The target was the bacterial urease accessory protein UreE.

Target sequence: MLVDSWSRKGEWPSNSAKYKITLEACDRLCRRKNLILDNGIKVLLTLDKVVNFKNGDALKLENGSWVEIIAAKEKVINILSYNNEHQSLLAWHLGNRHLAVQIIDEKKIRIEYDHVILDMLKGLKAELDITNDIFEPELGAYGSHNH

Starting minibinder sequence: SDDEEAARDARRLTRAVRVFARLVRRLARAVRRGRRGVARRLTRRIRRVMVRALVLRYRVQEVQQDDEVARRAKRARKAYKRLRSEFFSLL

All structures and binding effects described here were computed, and none was measured.

The first mutant, Glu62→Asn/Lys81→Met, ranked far worse than the starting design, which remained the incumbent. At the end of binder helix 2, Glu62 had formed backbone hydrogen bonds with target Arg31 and Arg32 and contacted Val50 and His145. In helix 3, Lys81 had made a salt bridge with target Glu112, which neutral methionine could not replace. The mutant had no reliable docked structure, so blaming that loss was only an inference.

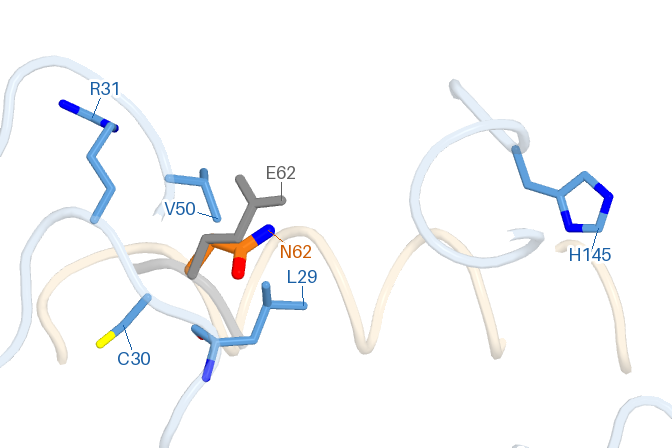
Glu62→Asn near target Arg31, Val50 and His145, with the old side chain gray, the new one orange and target residues blue. Throughout, dashed lines are the polar contacts of just the one model drawn; some don't hold up in repeat predictions, and the text doesn't count them.

Val55→Trp/Tyr58→Leu/Glu62→Trp/Gln64→Tyr was predicted to diminish binding sharply. Binder Val55 and Tyr58 had rested against target Tyr142, while Glu62 and the loop residue Gln64 paired with the backbone of target Arg32. Three new aromatic rings may have crowded this stretch, but the mutant could not be placed with confidence.

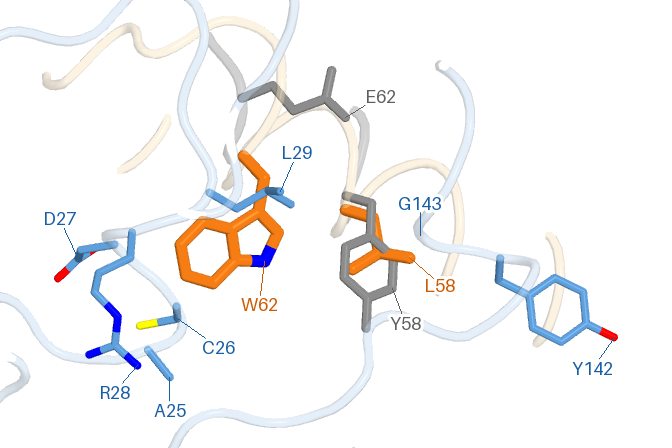
Glu62→Trp and Tyr58→Leu overlaid on the earlier pose, near target Leu29, Tyr142 and Gly143.

Predicted affinity was lower for Val51→Met/Arg77→Phe. In helix 2, methionine gave up valine's contact with target Tyr142 and only grazed His98. In helix 3, phenylalanine failed to keep arginine's contact with target Cys26. Binder Arg47 gained a hydrogen bond to target Asn96, but Leu54 parted from target Tyr142 and Glu62 lost its hydrogen bond to target His145.

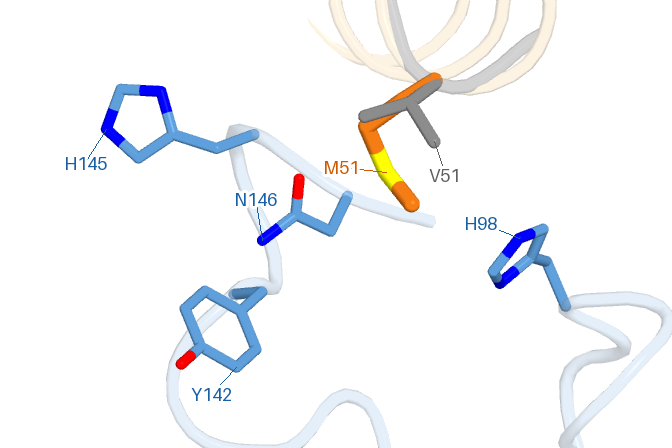
Val51→Met beside target His98 and Tyr142.

Glu62→Arg/Tyr80→Leu ranked worse than the incumbent. Arginine kept the backbone pairing and the contact with target Val50, but lost target His145, and its positive charge may have been unwelcome near target Arg31 and Arg32. Binder Tyr80 had only brushed target His98, and leucine found no lasting partner. Binder Val51, Leu54 and Gln61 also lost some packing.

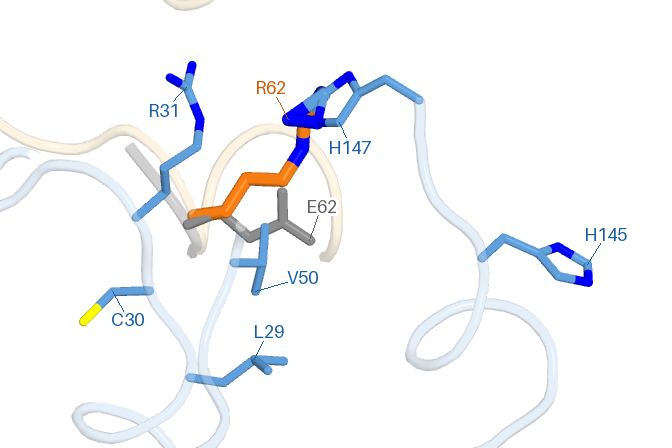
Glu62→Arg among target Arg31, Val50 and His145.

With Met50→Arg/Leu54→Phe/Tyr80→Asp/Phe88→Tyr, predicted affinity was far lower. Binder Met50 and Tyr80 had lain at the fringe of target His98, while Leu54 leaned on target Tyr142 and Phe88 on target Arg97. Two new charges and two larger side chains may have disturbed this patch, though no trustworthy complex emerged to show how.

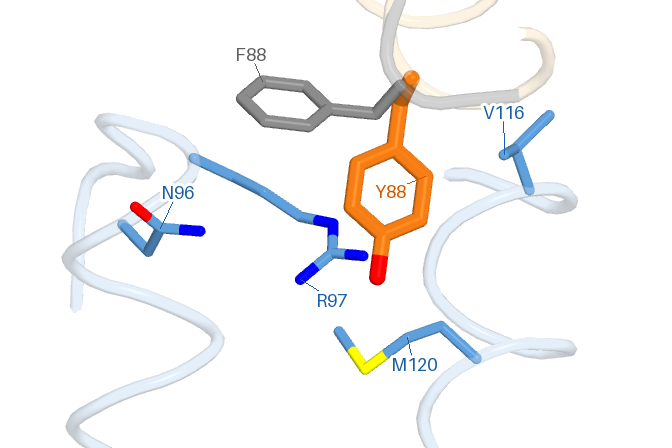
Phe88→Tyr overlaid on the earlier pose, near target Arg97 and Val116.

Tyr58→Arg/Leu91→Gln was predicted to boost binding, and this mutant became the incumbent. Binder Tyr58 had touched target Leu29, Tyr142 and Gly143; the long, flexible arginine kept Leu29 and reached His145. The binder's terminal residue 91 had no stable contact before or after, making position 58 the likelier contributor, although it was not changed alone. The contacts did not readily explain the gain, since packing against target Tyr142 and Cys26 was also lost elsewhere.

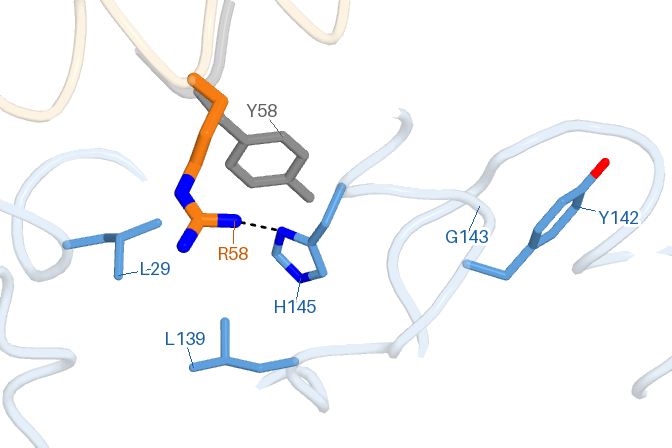
Tyr58→Arg with target Leu29, Tyr142 and His145.

Arg58→Tyr/Arg77→Trp ranked worse than the new incumbent. The restored tyrosine recovered target Tyr142 and Gly143 and added a hydrogen bond to the backbone of Leu139, and binder Val51 and Leu54 returned to target Tyr142. However, position 77 lost target Cys26, and binder Gln61 lost target Leu29. Rebuilding the Tyr142 patch was apparently not enough to make a better design.

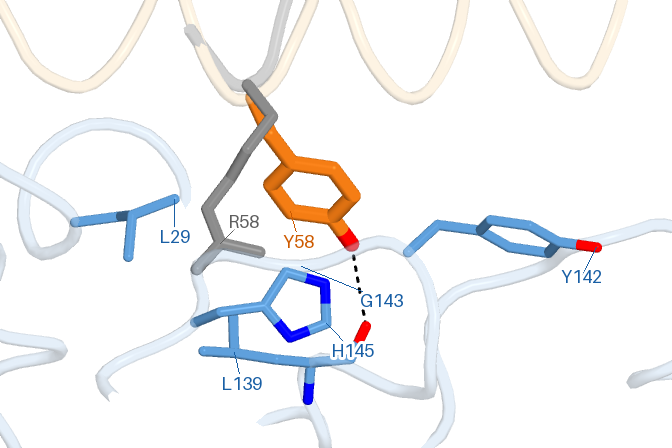
Arg58→Tyr with target Leu29, Leu139 and Tyr142.

For Val55→Tyr/Gln61→Arg, predicted affinity was lower. Gln61, in binder helix 2, had hydrogen-bonded to the backbone of target Cys26 and lain against Leu29, whereas arginine merely skimmed both. Binder Tyr55 found no steady partner, and Arg58 slipped off target Leu29. New contacts elsewhere, including a salt bridge from binder Asp3 to target Arg32, seemingly could not make up for the glutamine's fit.

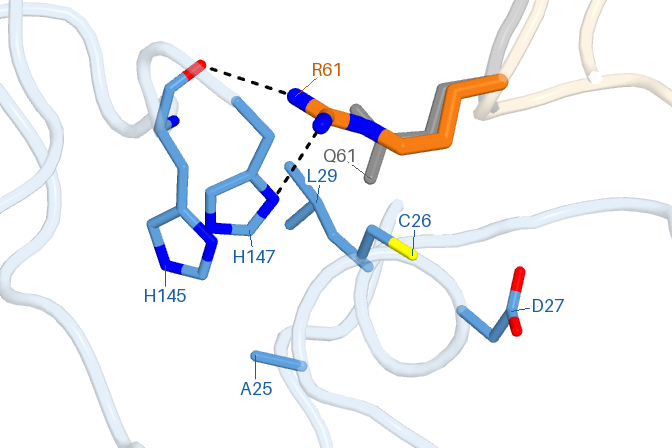
Gln61→Arg near target Cys26, Leu29 and His145.

Asp2→His/Arg47→Gly/Leu54→Met/Lys81→Tyr was predicted to diminish binding greatly. The edits removed the binder's half of two salt bridges, Asp2 with target Arg31 and Lys81 with target Glu112. They also altered Leu54, which by then rested on target His98, and put a helix-weakening glycine in helix 2. The lost charges were plausible causes, but the mutant's placement was too uncertain to tell.

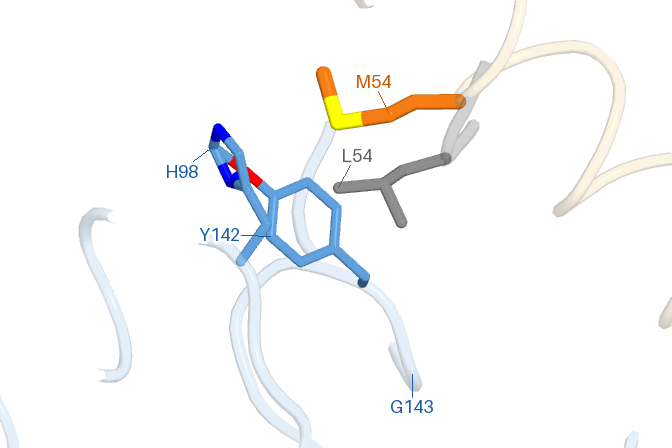
Leu54→Met beside target His98, Tyr142 and Gly143.

The mutant Glu62→Asp/Gln65→Ile/Arg84→Ala/Ser89→Asn ranked far worse. Aspartate shortened the side chain lying against target Val50, and isoleucine could not reproduce glutamine's side-chain hydrogen bond to target Arg32. In helix 3, Arg84 had covered target Leu99 and Ser89 had met target Val116. Reduced packing may have mattered, although no dependable binding mode was found.

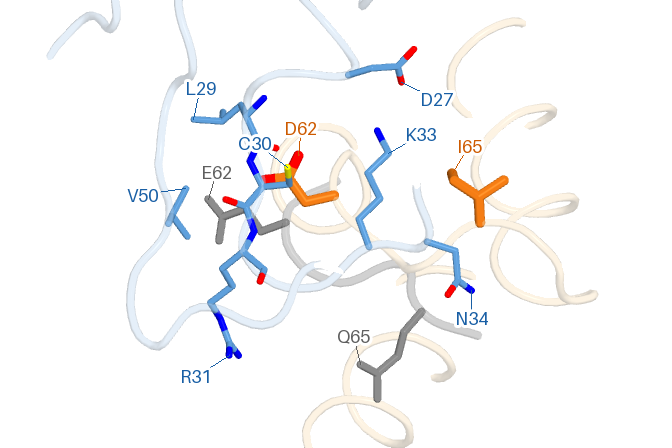
Glu62→Asp and Gln65→Ile overlaid on the earlier pose, near target Arg31, Asn34 and Val50.

Predicted affinity was much lower with Gln61→Leu/Phe88→Pro. Leucine lacked the amide that had bonded to target Cys26. Proline removed the ring resting on target Arg97 and Ile117 and, having no backbone NH to donate, probably distorted the end of helix 3. Without a credible model of the complex, either edit could have been responsible.

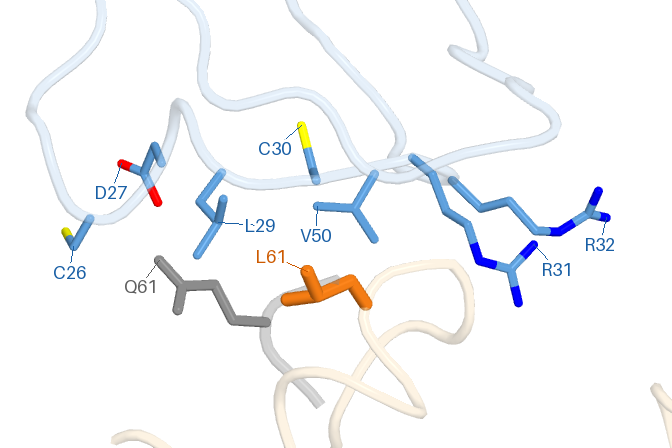
Gln61→Leu overlaid on the earlier pose, near target Cys26 and Leu29.

Ala16→Val/Glu62→Leu/Gln65→Ala/Arg77→Trp ranked better, and all four edits were carried forward. Binder Leu62 kept the backbone bonds to target Arg31 and Arg32 while touching Leu29 as well as Val50, suggesting that this nonpolar pair suited a medium-sized hydrophobic neighbour. Binder Ala65 lay against target Arg32 and retained its backbone bond to Asn34, which gained further hydrogen bonds from binder Gln64 and Asp67. Binder Asp3 formed a salt bridge with target Arg32, Trp77 met target His147, and Val16 made no regular contact. No single edit could be credited.

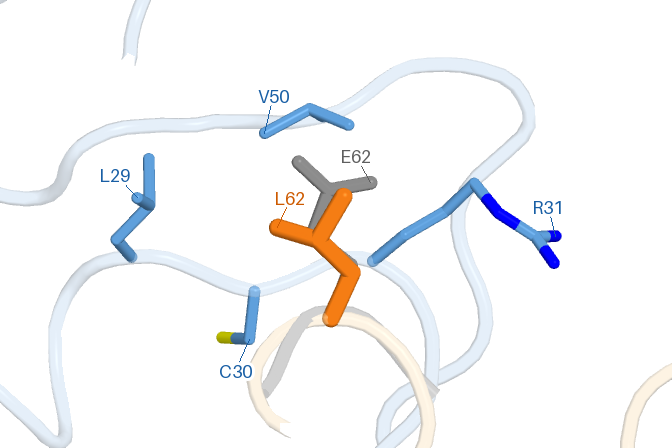
Glu62→Leu with target Leu29, Arg31 and Val50.

Against this incumbent, Ser85→Arg/Phe88→Tyr was predicted to diminish binding severely. The small Ser85 in helix 3 had hydrogen-bonded to target Asp114, yet arginine made no lasting contact despite its complementary charge. Binder Tyr88 left target Arg97 and Ile117 for His115 and the backbone of Val116. The whole binder shifted, and its Gln64 lost a hydrogen bond to target Lys33, suggesting that the larger side chains did not fit the previous arrangement.

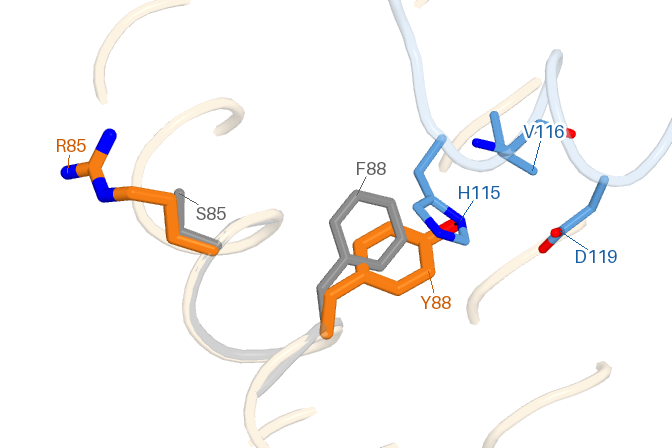
Ser85→Arg and Phe88→Tyr near target His115, Val116 and Asp119, with the old binder overlaid on the new pose.

Arg58→Ile/Ala65→His had far lower predicted affinity. In the incumbent, Arg58 touched target Ser144, and Ala65 sat against target Arg32 and Asn34. Branched isoleucine may have lacked the reach of arginine, or histidine may have crowded the loop; the docking was too uncertain to distinguish these ideas.

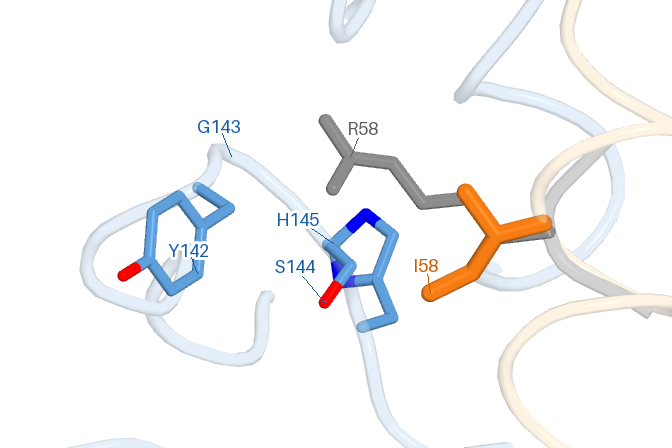
Arg58→Ile overlaid on the earlier pose, near target Ser144 and His145.

Predicted affinity was higher for Arg57→Leu/Ala73→Trp, which became the incumbent. Ala73, in helix 3, had made no stable contact, but the much larger tryptophan reached target Cys26. Binder Trp77 settled on the same cysteine, and Lys74 formed a salt bridge with target Asp27. These gains plausibly outweighed the loss of Arg57's hydrogen bond to the backbone of target His147 and of Phe88's contact with target Ile117, though the two edits were never separated.

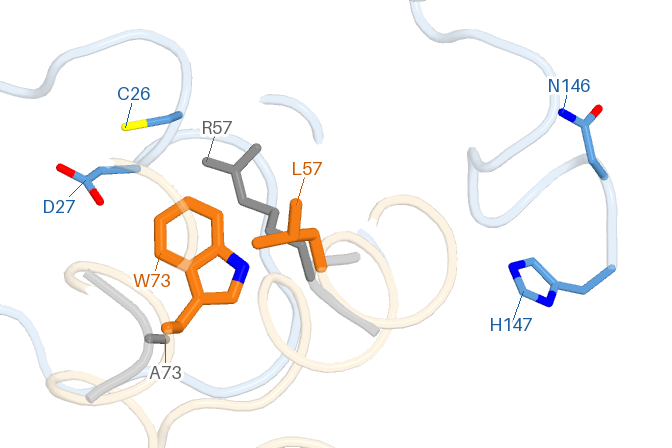
Arg57→Leu and Ala73→Trp with target Cys26, Asp27 and His147.

Lys74→Leu/Tyr80→Phe left predicted affinity essentially unchanged, so the incumbent stayed. Neither new side chain held on to the target, the salt bridge to target Asp27 disappeared, and binder Trp77 came off target Cys26. Those two recently acquired contacts therefore appeared dispensable.

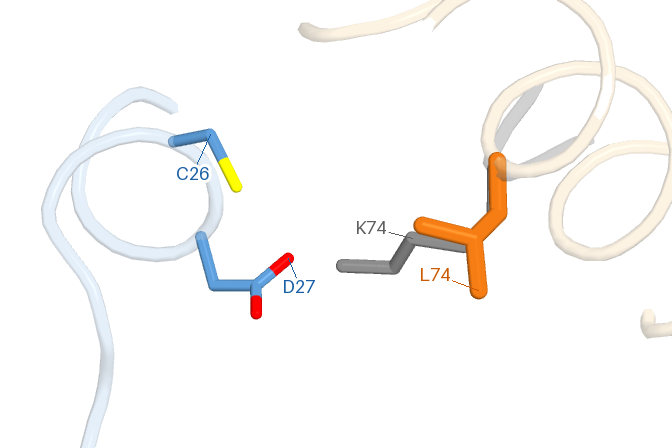
Lys74→Leu beside target Cys26 and Asp27.

The best design overall ranked far better than the start. It carried Ala16→Val/Arg57→Leu/Tyr58→Arg/Glu62→Leu/Gln65→Ala/Ala73→Trp/Arg77→Trp/Leu91→Gln, and its interface was modelled with confidence.

Final sequence: SDDEEAARDARRLTRVVRVFARLVRRLARAVRRGRRGVARRLTRRIRRVMVRALVLLRRVQLVQADDEVARRWKRAWKAYKRLRSEFFSLQ

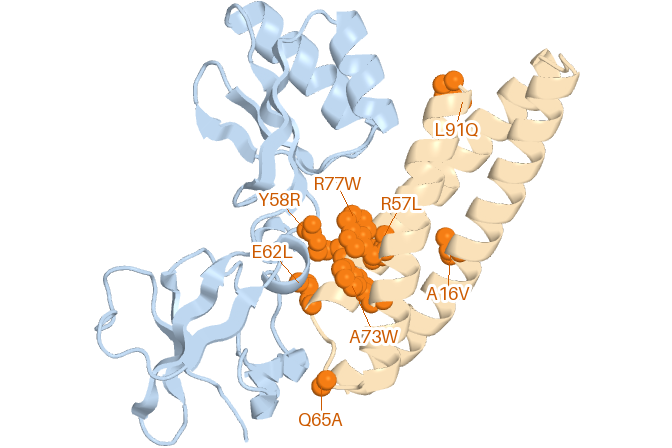
The final complex, with the target pale blue, the binder pale orange and side chains that differ from the start as orange spheres.

The predictions favored a binder whose residues 62 to 65 made backbone hydrogen bonds with target Arg31, Arg32 and Asn34. Around that pairing, they favored leucine at 62 against target Leu29 and Val50, a small alanine at 65, glutamine at 61 bonding to target Cys26, arginine at 58 near target Leu29, and tryptophan at 73 over target Cys26. Further support came from binder Asp2 and Asp3 facing target Arg31 and Arg32, and from helix 3, with Lys81 opposite target Glu112, Arg84 on target Leu99, a small polar Ser85 at target Asp114, and Phe88 on target Arg97.

The predictions disfavored mutants that replaced binder Gln61, Lys81, Ser85 or Phe88, or that put asparagine, aspartate, arginine or tryptophan at 62. Contacts with target Tyr142 and Asp27 seemed optional. Because every mutant combined edits, each of these single-position preferences remained an inference.